The target was a START domain-containing protein of the coenzyme Q-binding COQ10 type, from unclassified Deltaproteobacteria. Its binding site consisted of a largely hydrophobic helical face and the loops beside it.

Target sequence: MVSQSILIQAPIDVVYNCIVDFESYPQFLPEVKSAKVEWVDDKEMEVAFKVNLIKEIAYTLHFELDPSRSVYWKLKRGDMMKTNSGSWELKAKSDNTTHATYAIDIGFGLWVPKMITETLTEKSLPQTLKRFKKRAERATLSLRGAKATK

Starting design, a 71-residue minibinder: NNNFSPRERRMIELQEKLMDAFFEFKEFKRKREAREELDEEDEKELDAIEEMLFEKWKAAFAELMDFYESQ

Here is the predicted structure of the unmutated complex.
């Protein structure tokens, strides 16, 4: 399990909405080639991803949602990937500042040592969080610009 | 080795290639993090070497993944 926190200058609802807008991920996460919501039922979703990590990998995640508080997931199905689970935990620091904690655990099985997957995750995670931060902050600035007469 | 099938032998070779590239990358990073400071020009050169070692590691990983998928 690899975990990192980031401070985002955006309201918690904006941050949450960016996180659960899965089908928009290819717009701001270069590694995500596609994300397709397969179904939604109350606070649960399943999303099929194609990502280019080392090479293109396809998998489906099952999400459990708690609006503007948390997102949890686990692997539903994947050929190469044996485990994929994780979470976002969100806390409002102010009306325009969110503390977001991301945790993820990825595994390909015994043919790849865990040390390899943890190192890959640790190397990629800071940039991924920075892209979510940028996305949410841009959405917030757009809302502020729309209110302003200038 | 005679104790392994050709497929098993190839898998072991690819895993060893991946681990060799991985530890080369990790050892380079460890030495950079433990060293006394260098000037900015030397740091840029070390950045380039680190990226090359990371890409070598990723390529070895991709080769192993391709083999795993090939049945």
């Amino acid at each position: 399990m690899v975990s990192q926190s980031i401070l985002i200058q955006a309201p918690i609802d904006v941050v949450y909405n960016c996180i659960v807008d899965f089908e928009s991920y290819p717009q701001f996460l270069p590694e995500v080639k596609s994300a397709k919501v397969e179904w939604v039922d109350d606070k649960e979703m399943e999303v099929a991803f194609k990502v280019n990590l080392i090479k293109e990998i396809a998998y489906t995640l099952h999400f459990e949602l708690d609006p503007s508080r948390s997102v949890y997931w686990k692997l539903k199905r994947g050929d190469m990937m044996k485990t994929n689970s994780g979470s976002w935990e969100l806390k409002a620091k102010s009306d325009n500042t969110t503390h977001a904690t991301y945790a993820i655990d990825i595994g390909f099985g015994l043919w790849v040592p865990k040390m390899i997957t943890e190192t890959l995750t640790e190397k990629s995670l800071p940039q991924t969080l920075k892209r979510f931060k940028k996305r949410a902050e841009r959405a917030t600035l757009s809302l502020r610009g729309a209110k302003a007469t200038k | 080795n005679n104790n392994f099938s050709p497929r098993e032998r190839r898998m072991i070779e690819l895993q060893e290639k991946l681990m060799d590239a991985f530890f080369e990358f990790k050892e380079f990073k460890r030495k950079r993090e433990a060293r006394e400071e260098l000037d900015e020009e030397d740091e840029k050169e070390l950045d380039a070497i680190e990226e090359m070692l990371f890409e070598k590691w990723k390529a070895a990983f991709a080769e192993l993944m391709d083999f795993y998928e090939s049945q």

Two binder helices met this site. The first lay mainly along target P113, M115, I116 and T119, while the second ran from target K123 and L120 toward loops bearing I54, K55, M80, F108 and W111. All structures and effects on binding described here came from prediction, not laboratory measurement. Each mutant was made from the best design so far, the baseline, and compared with it. All edits were to the binder.

The first mutant combined F22R and F61V. F22, on the first helix, had rested on target M115, I116 and T119, and F61, on the second, on target I54, F108, V112 and I116. The pair was expected to hurt badly. No reliable complex emerged, perhaps because one edit brought charge to a greasy surface while the other left a hollow underfilled.

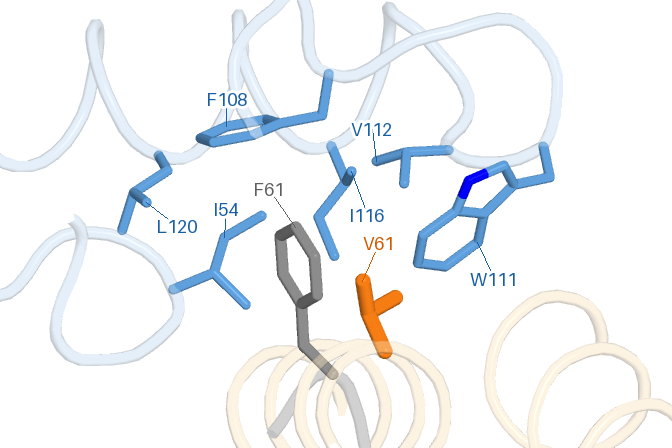
F61V among target I54, F108, V112 and I116, with the old side chain gray, the new one orange and target residues blue. The close-ups each come from a single predicted structure, whose polar contacts are dashed; a bond that most other predictions lack is treated as absent in the text.

Next came K58N and M65F on the second helix. K58 had leaned on target I54, and M65 had nestled among target I54, K55, M80, F108 and W111. This mutant scored below the baseline. N58 only grazed I54, while F65 kept all the methionine's partners and added target I57. The weakened contact at 58, or a rigid ring fitting less comfortably at 65, may have been responsible.

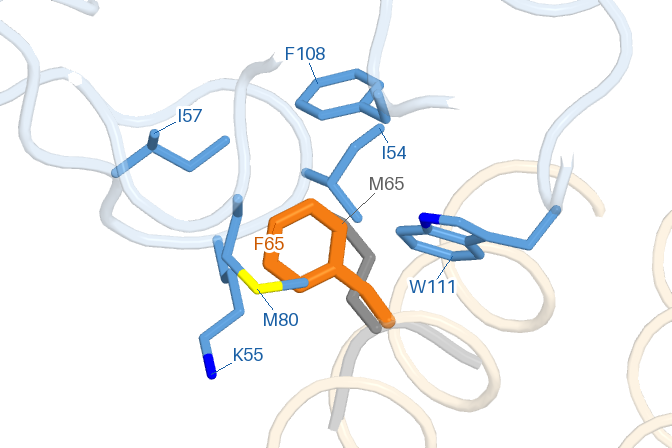
M65F beside target I54, K55, I57, M80, F108 and W111.

Q15V and F22M altered the first helix, where Q15 had hydrogen-bonded to the backbone of target W111 and F22 had covered the target helix. The mutant was expected to be a much weaker binder, and its placement was uncertain. Valine's side chain cannot form that hydrogen bond, a plausible cost, although F22M may also have contributed.

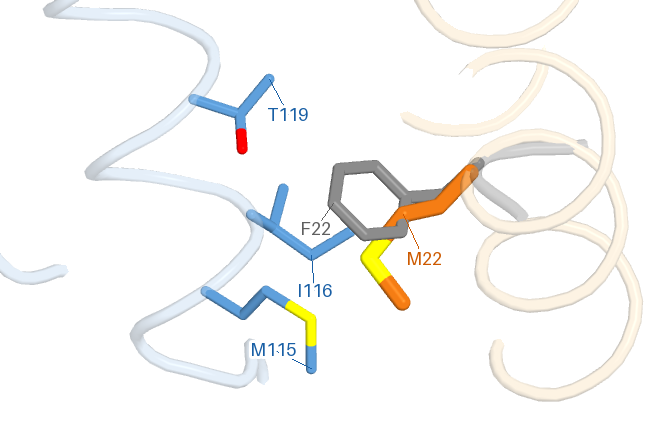
F22M near target M115, I116 and T119, overlaid on the earlier design's pose.

The same two contacts were probed by Q15L and F22Y. The result scored far below the baseline, without a dependable binding arrangement. Leucine also lacks a polar tip to offer the target backbone, and tyrosine added a hydroxyl beside mostly nonpolar neighbors, so either edit could have been at fault.

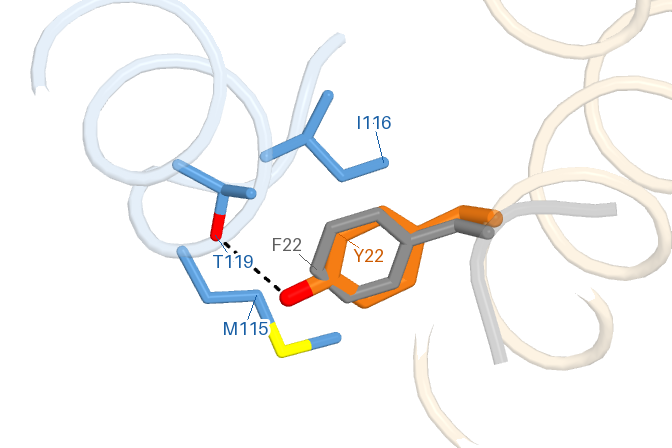
F22Y beside target M115, I116 and T119.

F25V and Y68K replaced two aromatic residues at opposite ends of the interface. F25 had lain against target K123, and Y68 against target M80 and W111. Together the edits were expected to hurt. V25 made no lasting contact and K68 retained only W111, suggesting that useful packing had been given up.

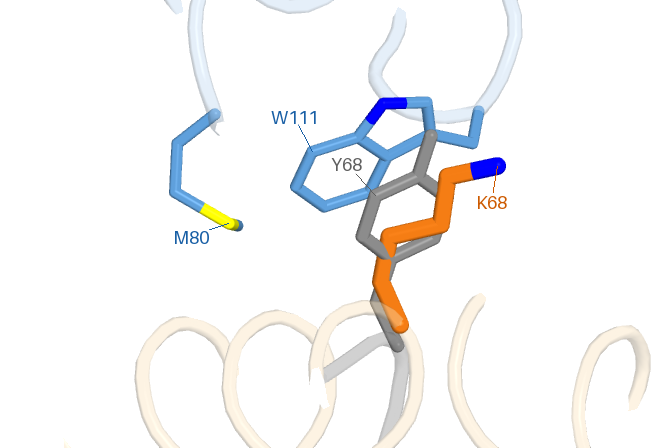
Y68K with target M80 and W111.

F23L and K29R both lay on the first helix, where F23 had touched target M115 and K29 had no regular partner. The mutant scored above the baseline and replaced it, so both edits were carried forward. Neither new residue held a persistent contact, and binder M19 lost its hold on target I116. The contacts did not explain the gain.

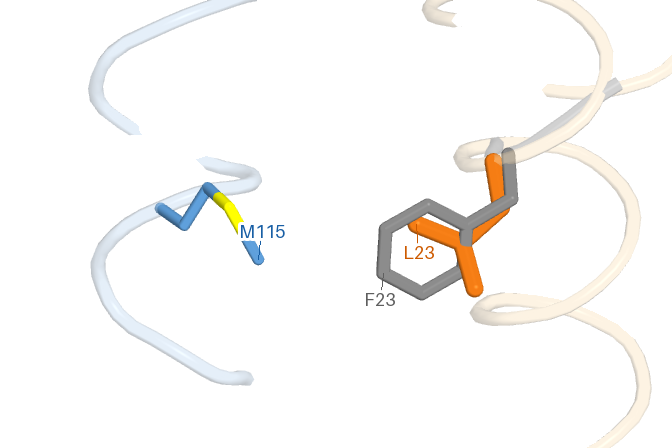
F23L near target M115.

E43N and M52A changed second-helix residues that had not consistently touched the target. This mutant was expected to be a weaker binder. The replacements also stayed clear, but binder Y68 parted from target M80. The effect was presumably indirect, perhaps arising within the binder's own fold.

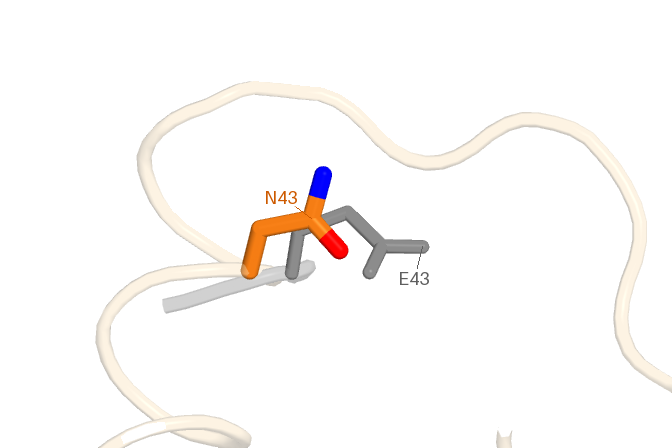
E43N, with no target residue close enough to be drawn.

Another mutant carried M65I and E69Q. M65 had sat among the target loops, and E69 had formed a salt bridge with target K55 while touching target M80. It scored about level with the baseline, which was retained. I65 lost target M80 and F108, and Q69 kept M80 without the salt bridge. New packing of binder A62 and D66 on target K55 may have compensated.

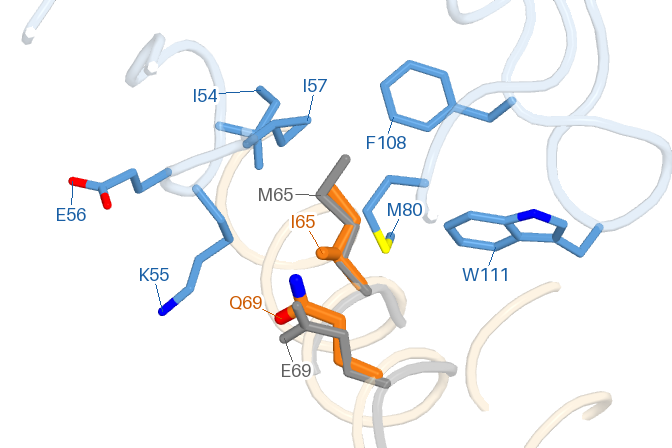
M65I and E69Q near target I54, K55, M80, F108 and W111.

A62G and M65L changed an alanine that had brushed target I54 and the methionine a turn further along. The combination was expected to hurt. G62 remained marginally in touch with I54, while L65 kept the methionine's partners except target W111. That loss, or glycine's tendency to loosen a helix, could have accounted for the decline.

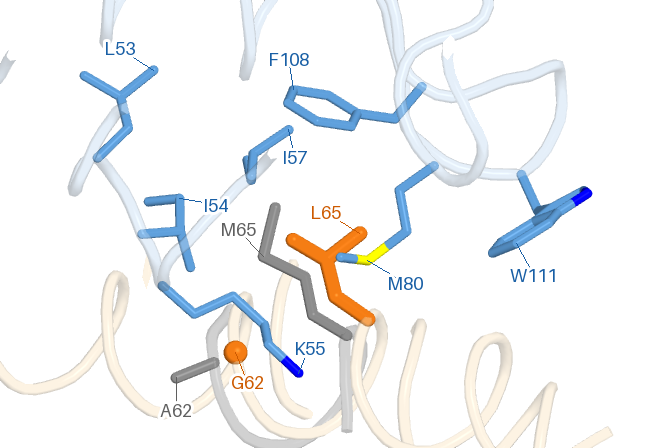
M65L and A62G near target I54, K55, M80, F108 and W111.

W57R and Y68M removed two rings from the second helix. W57 had spread over target I116, T119 and L120, and Y68 had met target M80 and W111. The mutant scored far below the baseline and could not be placed with confidence. A long, charged arginine probably suited that nonpolar face poorly, though the loss of the ring at 68 may have mattered too.

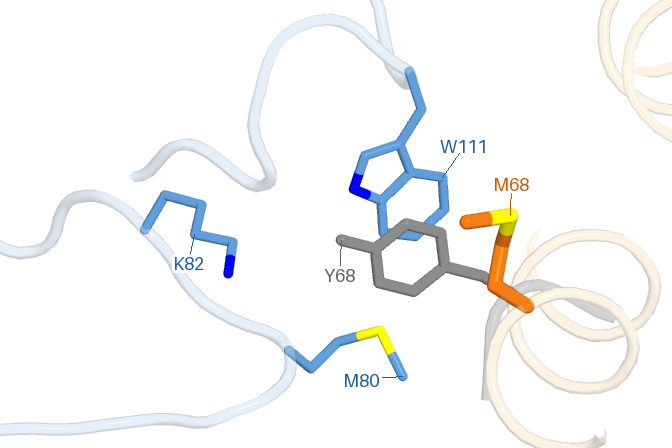
Y68M near target M80, K82 and W111, overlaid on the earlier design's pose.

F61Q and M65Q put amides in place of the two side chains that had shared target I54 and F108 and touched several of their neighbors. A much weaker binder was expected, and no trustworthy pose was found. Burying polar groups in this hydrophobic region would likely have cost them their water without supplying hydrogen-bond partners.

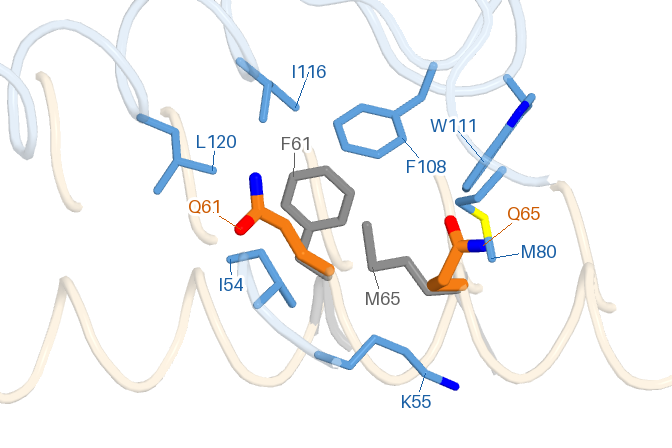
M65Q and F61Q among target I54, M80, F108, W111 and I116, overlaid on the earlier design's pose.

W57L and Y68H substituted smaller residues for the tryptophan on target I116, T119 and L120 and the tyrosine on target M80 and W111. These edits were expected to help greatly, and the mutant became the baseline. L57 touched only L120, while H68 both packed against W111 and hydrogen-bonded to it. Binder F25 gained target T119, and binder F61 traded target I116 for W111 and L120, although binder M19 lost target P113. Less bulk at 57 may have let the helices settle differently, and histidine offered a ring with polar atoms, but the two contributions could not be separated.

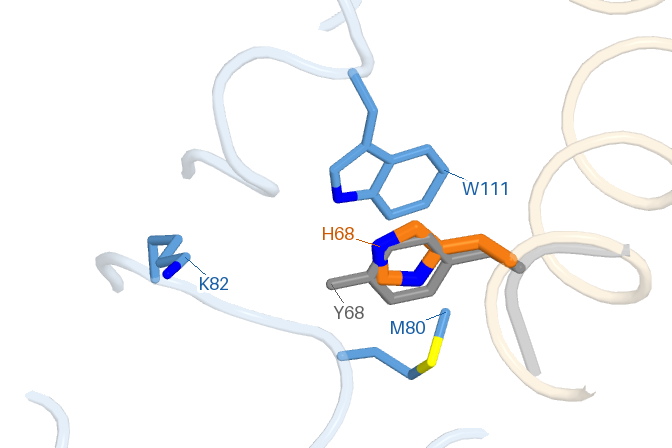
Y68H beside target M80, K82 and W111.

In the next mutant, A62V was paired with E69Q. A62 now rested on target I54, and E69 still engaged target K55 and M80. It scored below the baseline. V62 kept I54, Q69 kept M80 and exchanged the salt bridge for a hydrogen bond, and binder F25 slipped off target K123. Because E69Q had appeared in a neutral mutant, suspicion fell somewhat more on valine, which favors helices less than alanine does.

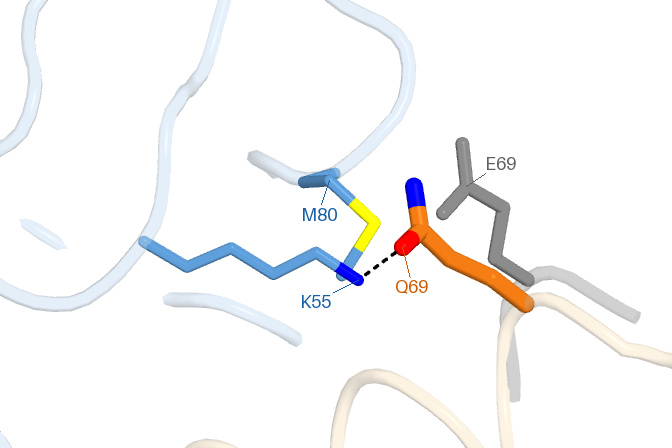
E69Q with target K55 and M80.

R29K reversed an earlier edit, removing an arginine that had skimmed target K123, and A48I changed a second-helix residue with no regular target partner. The pair was expected to make little difference and was not kept. Neither new side chain engaged the target steadily, though binder E50 came to rest on target K123. Both positions seemed peripheral.

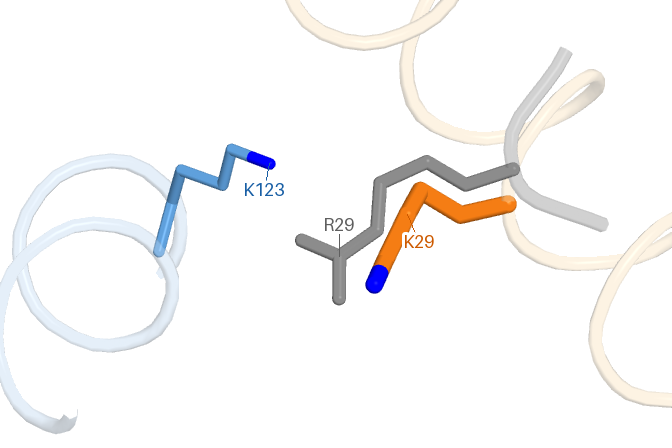
R29K near target K123.

F22V and L57S shrank one residue on each helix. F22 had covered target M115, I116 and T119, and L57 had touched target L120. The mutant was expected to be a stronger binder and took over as the baseline. V22 preserved all its predecessor's partners, while S57 scarcely reached L120. Binder M19 gained target P113, M115 and I116, and binder F61 lost target W111. Smaller side chains may have allowed the first helix to seat more closely, so the earlier poor results involving position 22 had not established a need for phenylalanine.

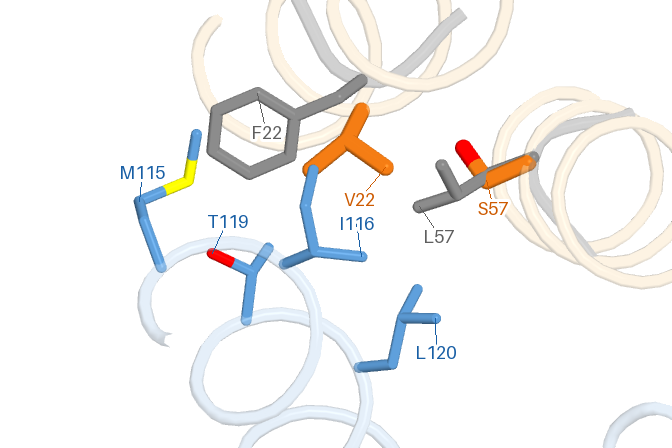
F22V and L57S facing target M115, I116, T119 and L120.

Q15F and E69Y replaced polar residues with aromatic ones. Q15 had bonded to the backbone of target W111, and E69 had paired with target K55 and touched target M80. The mutant scored far below the baseline. F15 lay on target P113 and Y69 on M80, but both polar links vanished and the binder shifted, separating its M19, K26 and E50 from target P113, T119 and K123, respectively. Nonpolar packing apparently could not replace interactions that had helped fix its position.

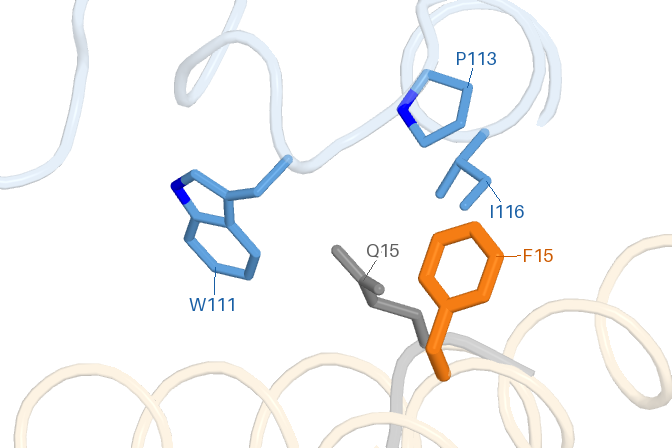
Q15F near target W111, P113 and I116.

M19L and F61W changed residues near the middle of the interface. M19 had contacted target P113, M115 and I116, and F61 had sat among target I54, F108, V112, I116 and L120. The edits were expected to hurt severely. W61 kept those partners and added target T117, but L19 made only glancing contact with M115 and I116. The larger ring may have propped the binder away, or leucine may have lacked the necessary reach.

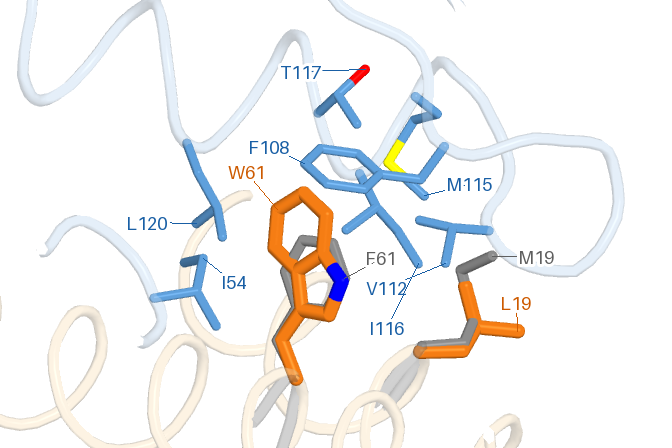
F61W and M19L among target I54, F108, V112, M115, I116, T117 and L120.

The best design overall was the mutant that introduced F22V and L57S. Relative to the start it carried F22V, F23L, K29R, W57S and Y68H. It was expected to be a much stronger binder than the starting design, and its interface was predicted with confidence.

Final sequence: NNNFSPRERRMIELQEKLMDAVLEFKEFRRKREAREELDEEDEKELDAIEEMLFEKSKAAFAELMDFHESQ

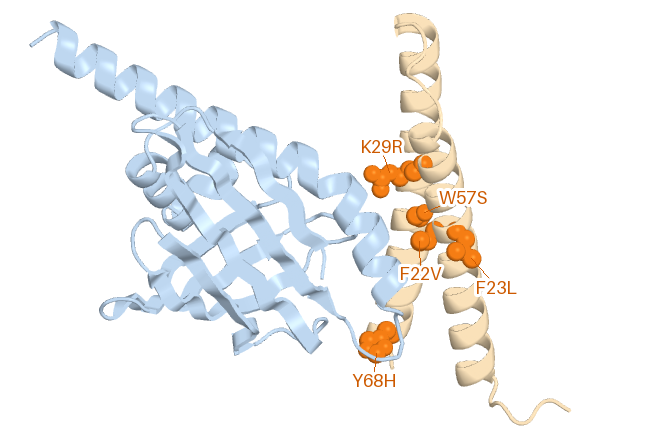
The whole final complex, with the target pale blue, the binder pale orange and side chains that differ from the start as orange spheres.

Since edits always came in pairs, the lessons for single positions remained inferences. The predictions favored a hydrophobic center, with binder F61 among target I54, F108, V112, I116 and L120, and flexible M65 among the target loops. Every mutant that changed F61 fared far worse, while at 65 only isoleucine appeared in one that held level. Along the target helix, they favored the reach of binder M19 together with a compact nonpolar residue at 22 and a small, uncharged one at 57, supported by packing from L18, F25 and F54.

At the edges, the predictions favored polar partners: binder Q15 for the backbone of target W111, H68 against that same tryptophan, and acidic residues facing the target's lysines, with D66 and E69 at K55 and E50 and E51 at K123. Of these, Q15 had the most consistent support, whereas the charge at 69 could be lost without penalty in one setting. The things to avoid were charges or amides in the hydrophobic center, nonpolar replacements for Q15, glycine or valine at 62, and bulk added merely to touch more of the target.